# Minibinder side chains at a helical site on a HAD-IA family hydrolase

A surface that mixes hydrocarbon with charge poses two problems for a binder: the nonpolar groups need to be covered, and any polar groups buried along with them need new partners in place of water. The site on this target, a HAD-IA family hydrolase from Litorivicinus lipolyticus, placed leucine, proline, phenylalanine and methionine alongside histidine, acidic residues and arginines.

Target sequence: MIDWNRIDTLLLDMDGTLLDLHFDDHFWLQFMPTFLPEAHAYSPERLDIEFHTPMRTTRGTLDWYCVDHWTEHLSMPVMDAMARHRHLIRWRPGSTDFLRLARKAGLKLLIATNAHRAVWQLKADTLDLIHFVDGVVSSHDYGQPKEAEHFWQSLAREQSLDLSRCAFFDDSEAVLDSAHRHGVGTVVGIDHPNSYRDPRQFNAHVQIRDFSDLAPSLRLAHGG

Starting 63-residue minibinder: MKLEEKNLAKYKEALVEFYKEELGINSEETASYLRSISFEQFEVLFDFYGDWFENFLKKYLKR

Here is the predicted structure of the unmutated complex.
């Protein structure tokens, strides 16, 4: 599956890849549509106009990922509300063991996320995430989402990376397509990002269930 | 899945049931609203709830 001898860096999505996507899906898909009617007197029509429709129209832009945008748009403290759900922030199976193994093998480990700094900081504080990786790069730092060419150009320049020697892991087919198109040497999908939902299928990318699937081959390449 | 506008009425009933069963939103106001939306607005909600609603819809249509 992966030719570890050609790889010096792992680029790792956070939500749905290292961490269970349930926190994010619960907050945005279940909590917010029930909270806005109950706490802010949103009619069903207002909920569509102010929440559902703007979520679609901002898709593919940083605003879609940006808690400050939604705080302003919805006139509520979105980050405070997310923090009240921090008990749902969890590692996906095998993530921490794999990160330790990969670091021991000498790989550079970078999280590459579309999450706003406030959101990834909450998760990092909750799980001591910084302990497991060499750095966190947010697309907000570069002004364009991972779906855009500018992100990959900025990442390569700012982190001094040869993208052809990187392996990138993400649960989004659109992001994986972008990574492949923009020169990332190895691109792998995560097919079960949310423990409360059914697995996905990717049409164009090699996929794994959990990082434990990769541990045997990594041990063989670097342990023996 | 491919959505067909000719099935909109059935899709909207599935959405009413999804709100009730999965979100716990079970009011006549909400049901009446969801039954009134256009195909375009249904697509907004279909995309919003993603695989969660799509899988629900597939099961509903088999019933």

All structures and outcomes described here came from computational prediction, and none was measured in a laboratory. Each candidate carried one mutation in the binder and was compared with the incumbent, the best design up to that point.

## The aromatic residues of helices 2 and 3

The first candidate, F48Y, was predicted to bind far more weakly than the starting design. Binder F48, on helix 3, had rested against target L29, P33, F51, H52 and M55. The tyrosine kept no stable contact with the target, and the binder shifted position. Tyrosine differs only by a hydroxyl, which probably could not be accommodated in these largely nonpolar surroundings.

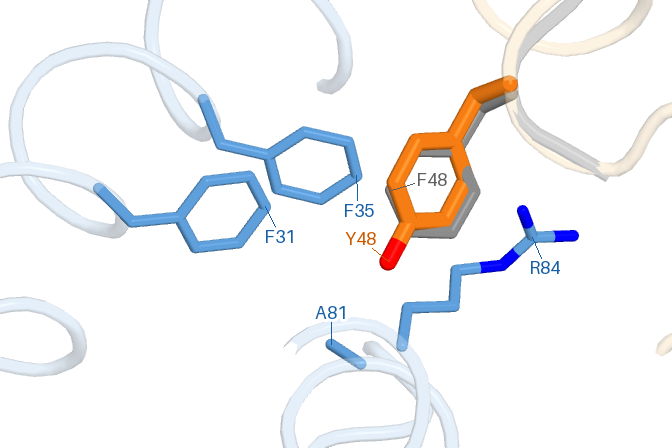
F48Y with target F31, F35, A81 and R84, the earlier binder superposed on the candidate's pose (old side chain gray, new one orange, target residues blue). In every panel, a dashed line is a polar contact in that particular model; the text counts only contacts that most of the models share.

At the neighboring position, Y49F greatly reduced predicted binding. Binder Y49 had lain against target L29 and formed a hydrogen bond with target H52, whereas the candidate could not be placed on the target with confidence. Phenylalanine keeps the ring but lacks the hydroxyl, which suggested that the hydrogen bond helped to position helix 3.

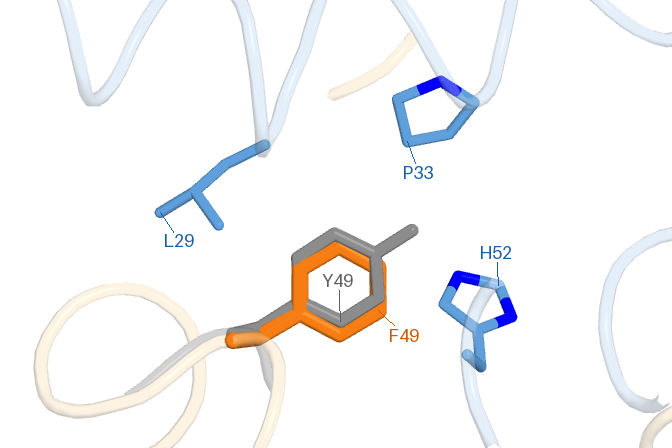
Y49F superposed on the incumbent's pose, with target L29, P33 and H52.

Predicted affinity was also much lower with Y49N, for which no reliable binding arrangement emerged. Asparagine can form hydrogen bonds, but it is probably too short to reach target H52 as tyrosine had, and it has no ring to cover target L29. The position appeared to need both the ring and its polar tip.

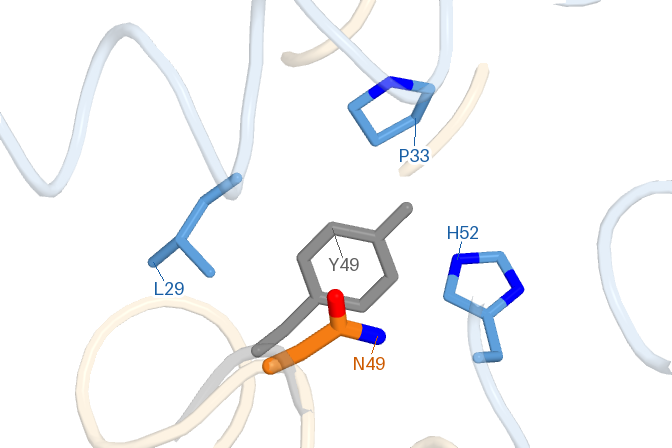
Y49N overlaid on the incumbent's pose beside target L29, P33 and H52.

On helix 2, Y33S was expected to give a far weaker binder. Binder Y33 had spanned target P44, E45 and D48 and was hydrogen-bonded to that aspartate. With serine, the placement of the binder became uncertain. A hydroxyl held so close to the backbone was apparently no substitute for one at the end of a ring, and the starting design remained the incumbent.

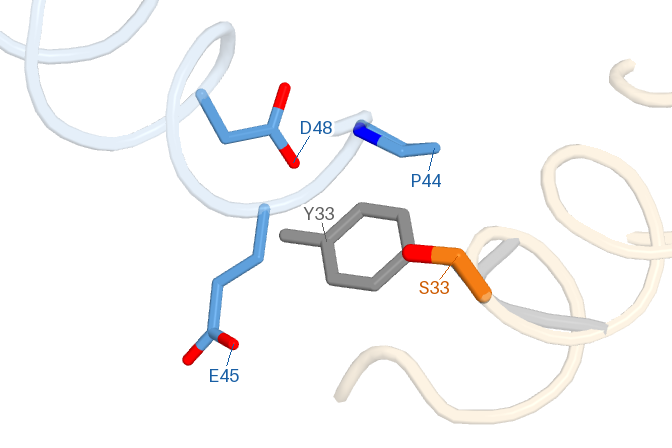
Y33S superposed on the incumbent's pose, with target P44, E45 and D48.

## The margins near target D198 and P44

N55D, on helix 4, improved predicted binding and was carried forward. Binder N55 had only grazed D198 in a target loop, and the aspartate put a negative charge close to that acidic residue. Like charges ordinarily repel, so the contacts did not explain the gain.

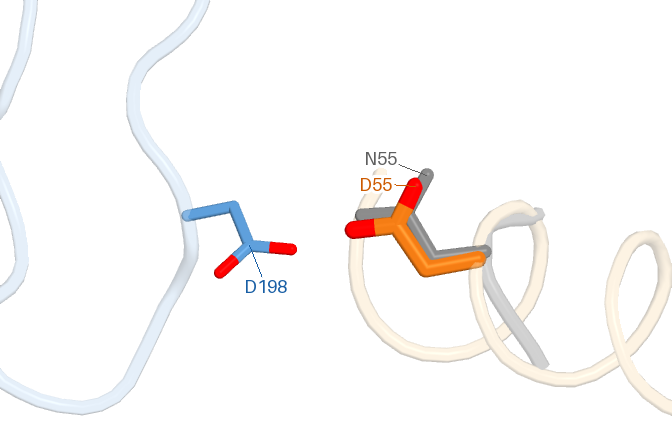
N55D beside target D198.

With T30V, predicted binding was essentially unchanged from the new incumbent. Binder T30, on helix 2, had made marginal contact with target P44, and valine, which has a methyl in place of the hydroxyl, settled against the proline ring. This added nonpolar contact seemed to contribute little, and threonine was retained.

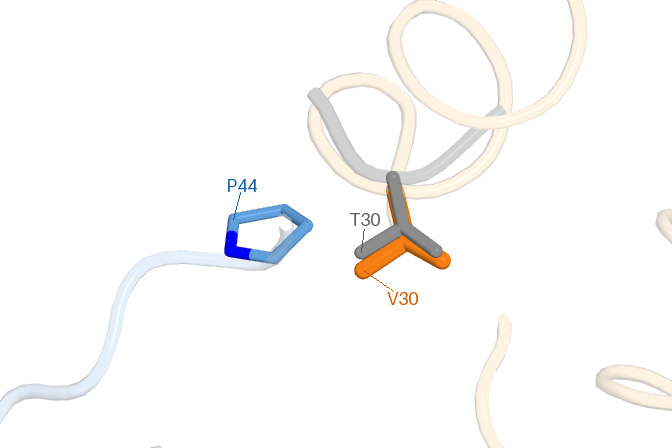
T30V beside target P44.

D55Y lowered predicted affinity. It removed the like-charge pairing with target D198, leaving a tyrosine that scarcely met that residue. A large ring with little to cover may have been a poor exchange for a well-solvated carboxylate, although the contacts gave no firm reason. Binder D55 stayed.

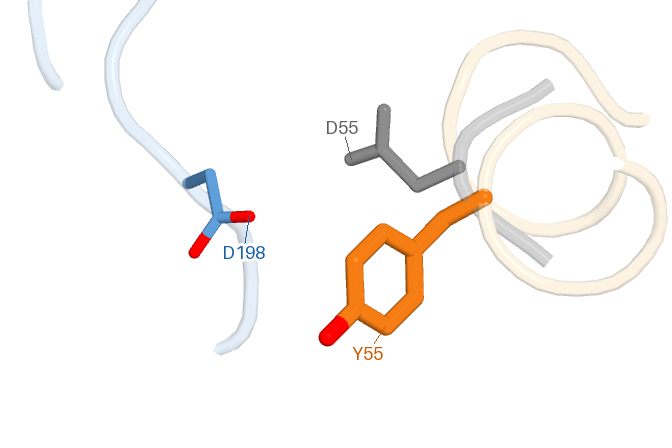
D55Y shown with target D198.

## Helix 3 opposite target D48, H52 and R56

The L45H candidate was predicted to bind more tightly, and it became the incumbent, carrying both H45 and D55. Binder L45 had leaned on target H52. Histidine preserved that contact while also lying against target D48 and forming a hydrogen bond to it, and binder Q41 gained a hydrogen bond to target T53. The imidazole ring plausibly suited this polar stretch because it could both pack and donate a hydrogen bond, whereas leucine could only pack.

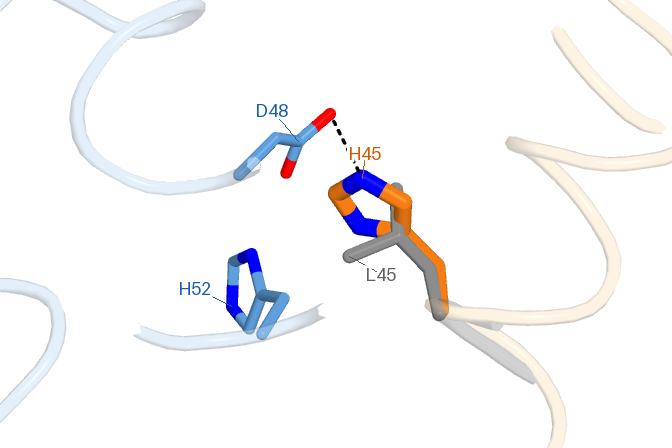
L45H with target D48 and H52.

V44Y was expected to reduce affinity sharply. Binder V44 had sat against target H52 and R56. Tyrosine kept R56 but exchanged H52 for target T53, and binder Q41 lost both its hydrogen bond and its packing with target D48. The ring was probably too large for the space that valine filled, so that it disturbed the neighboring polar contacts.

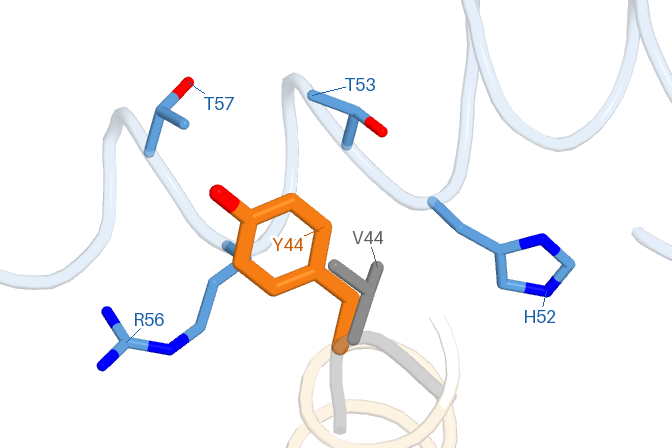
V44Y among target H52, T53, R56 and T57.

D47E left predicted affinity about where it had been. Binder D47 had formed a salt bridge with target R56, and glutamate formed one as well. The flexible arginine could presumably accommodate an acid longer by one methylene, and the incumbent kept its aspartate.

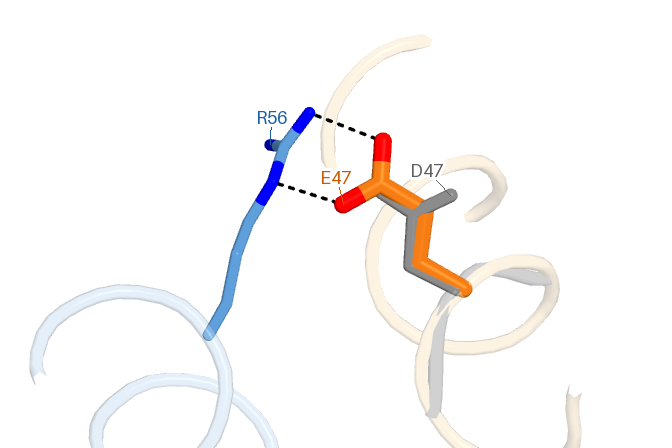
D47E beside target R56.

## Helix 2 near target P37 and P44

The T30Y candidate was predicted to bind about as tightly as the incumbent and was not adopted. Where threonine had just brushed target P44, tyrosine covered target P37 and P44 and formed a hydrogen bond to the backbone of target Y42. As with valine at this position, a more extensive contact brought no clear advantage, perhaps because contacts at the edge of an interface compete with water.

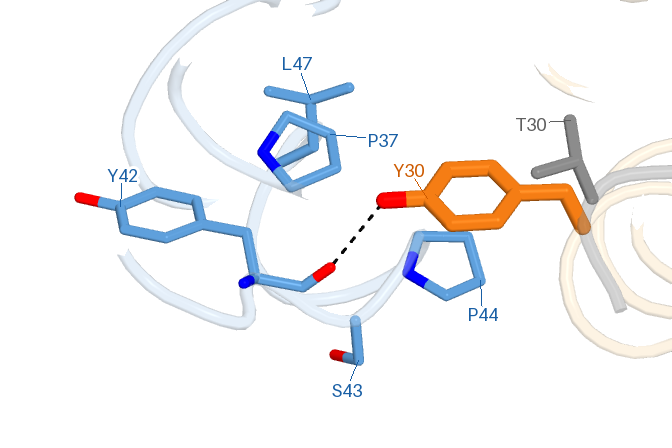
T30Y with target P37, Y42, S43, P44 and L47.

## Helices 2 and 3 along target P44 to R56

D47Y made no appreciable difference to predicted binding. The salt bridge from binder D47 to target R56 disappeared, and tyrosine made only glancing contact with the arginine. The ion pair therefore seemed to be worth little, as is common when both charges can be solvated instead. Aspartate remained in the incumbent.

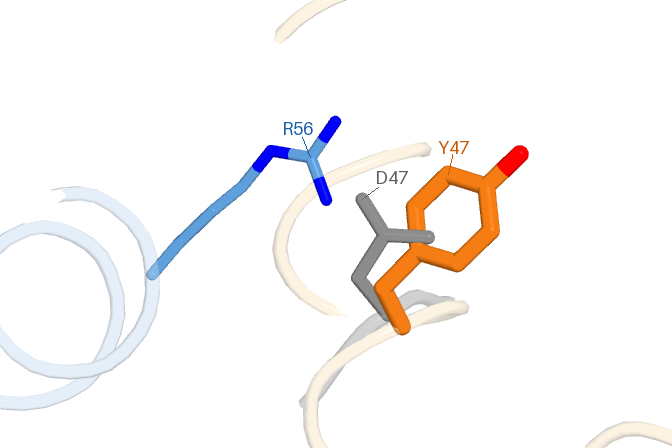
D47Y shown with target R56.

Predicted binding was reduced by F48L. Leucine retained the phenylalanine's contacts with target H52 and M55 and added target R56, but it no longer reached target L29, P33 or F51. Elsewhere, the backbone of binder E22 gained a hydrogen bond to target Q30, binder I25 met target P33, and binder D47 packed against target R56. In exchange, binder H45 lost its packing with target D48, and binder Y49 lost its contact with target P33 and its hydrogen bond to target H52. Leucine apparently had suitable chemistry for this patch but lacked the reach and flat shape of phenylalanine.

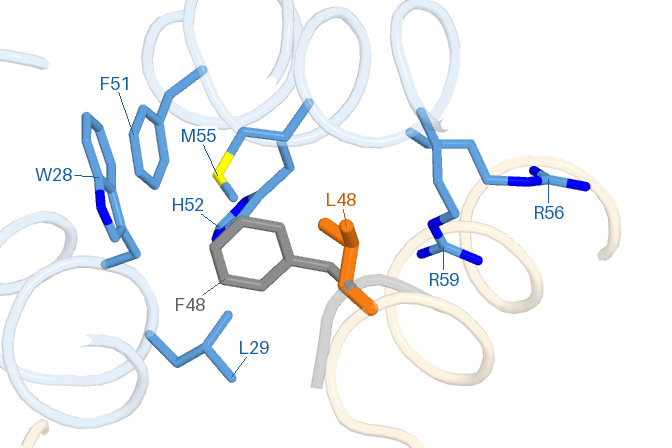
F48L among target W28, L29, F51, H52, M55, R56 and R59.

Y33I gave a much lower predicted affinity. No dependable complex was obtained, so nothing could be seen to replace the tyrosine's contacts with target P44, E45 and D48. Neither a small polar residue nor a branched nonpolar one had served at binder position 33, which suggested a need for broad packing combined with a hydrogen bond to the aspartate. These mutations did not separate the two contributions.

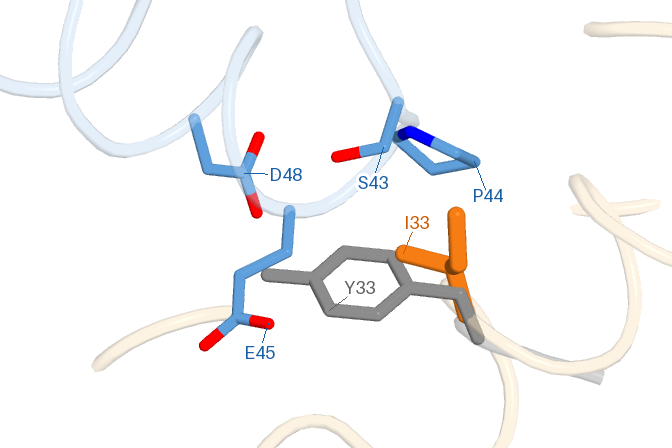
Y33I overlaid on the incumbent's pose, with target S43, P44, E45 and D48.

## The periphery at target D198, T34 and R56

D55R was expected neither to enhance nor to reduce affinity, and it was not carried forward. In place of the like-charge pairing, arginine lay against target D198, formed a salt bridge with it and donated a hydrogen bond to the backbone of target P199. Binder F48 and Y49 both lost contact with target P33, however, which may have offset those gains. Because opposite charges fared alike at binder position 55, simple charge pairing with D198 could not account for the results there.

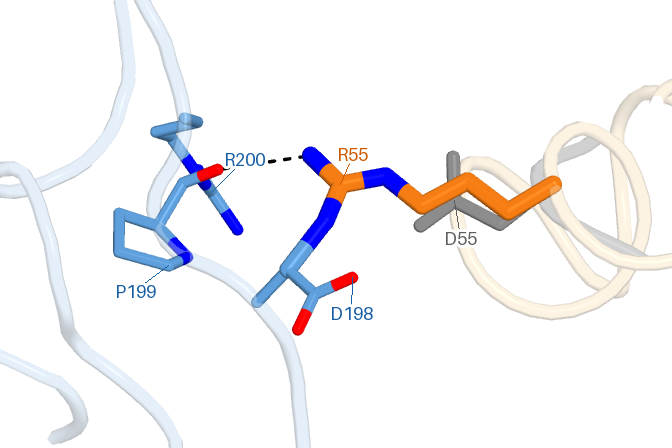
D55R with target D198, P199 and R200.

Predicted affinity held steady with I25V, in the loop between binder helices 1 and 2. Isoleucine had rested on target T34, and valine, smaller by one carbon, hardly reached it. That contact appeared to be a minor one, and the incumbent retained I25.

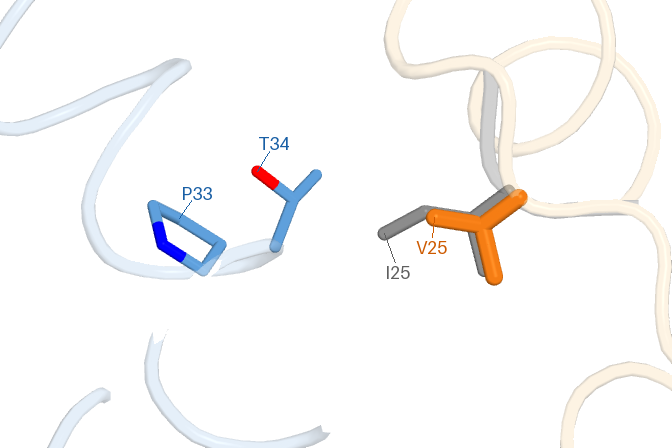
I25V beside target P33 and T34.

The D47N candidate was expected to be a binder of similar strength to the incumbent, which stayed as it was. The neutral amide lay against target R56 without the aspartate's salt bridge. Together with the glutamate and tyrosine results, this indicated that binder position 47 did not require a negative charge.

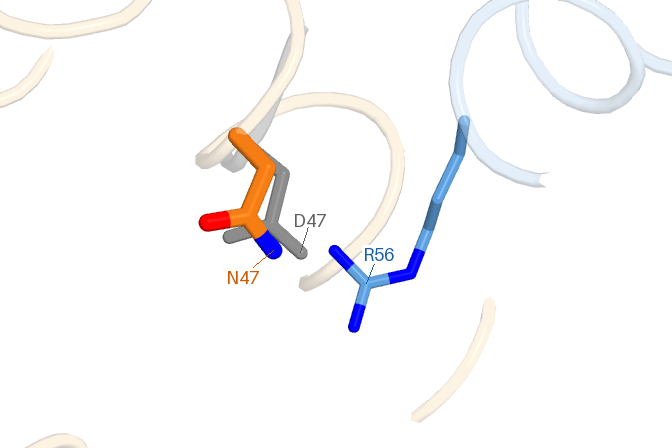
D47N next to target R56.

With E43D, on helix 3, predicted binding was unchanged, and the mutation was not kept. Binder E43 had been only loosely in contact with target R56. The aspartate formed a salt bridge with that arginine while binder D47 lost its own, so one acid seemed simply to have taken over from another.

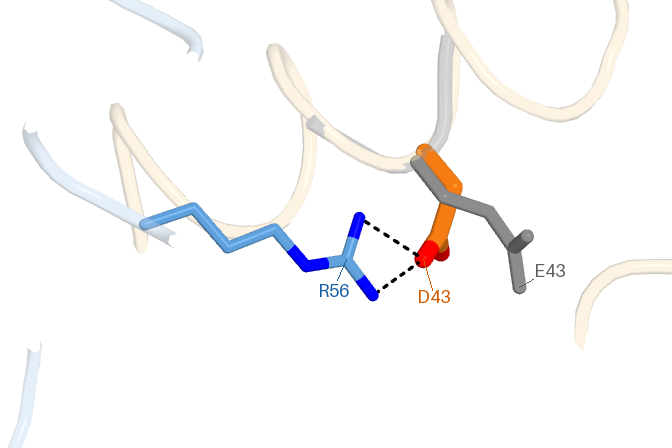
E43D shown with target R56.

## The interface as a whole

The best design combined N55D and L45H. Its interface was modelled with confidence, and it was predicted to bind much more tightly than the starting design.

Final sequence: MKLEEKNLAKYKEALVEFYKEELGINSEETASYLRSISFEQFEVHFDFYGDWFEDFLKKYLKR

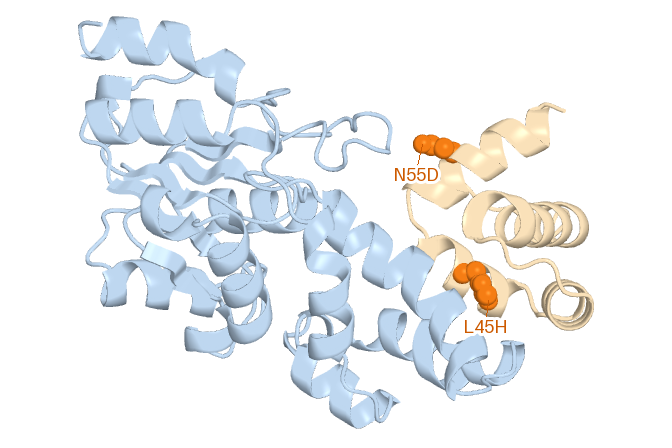
The final complex, with the target in pale blue, the binder in pale orange and the side chains introduced by L45H and N55D as orange spheres.

The predictions favored an interface carried by aromatic residues on binder helices 2 and 3, each matched to its surroundings. Position 48 called for phenylalanine against the largely nonpolar patch of target L29, P33, F51 and M55. Positions 33 and 49 called for tyrosine, which supplied packing along with hydrogen bonds to target D48 and H52, respectively. Nearby, compact valine was preferred to tyrosine at binder position 44, and histidine to leucine at position 45, where it joined binder Y33 and Q41 in hydrogen bonding to target D48.

Around this core, binder position 55 fared best with a charged residue, aspartate or arginine, for reasons the contacts left unclear. Binder positions 25, 30, 43 and 47 tolerated the mutations tried without benefiting from them, even when new contacts appeared. The changes that the predictions argued against were adding a hydroxyl to binder F48 or exchanging its ring for leucine, giving up the tyrosine at position 33 or 49, and introducing a bulky tyrosine at position 44 or, less severely, at position 55.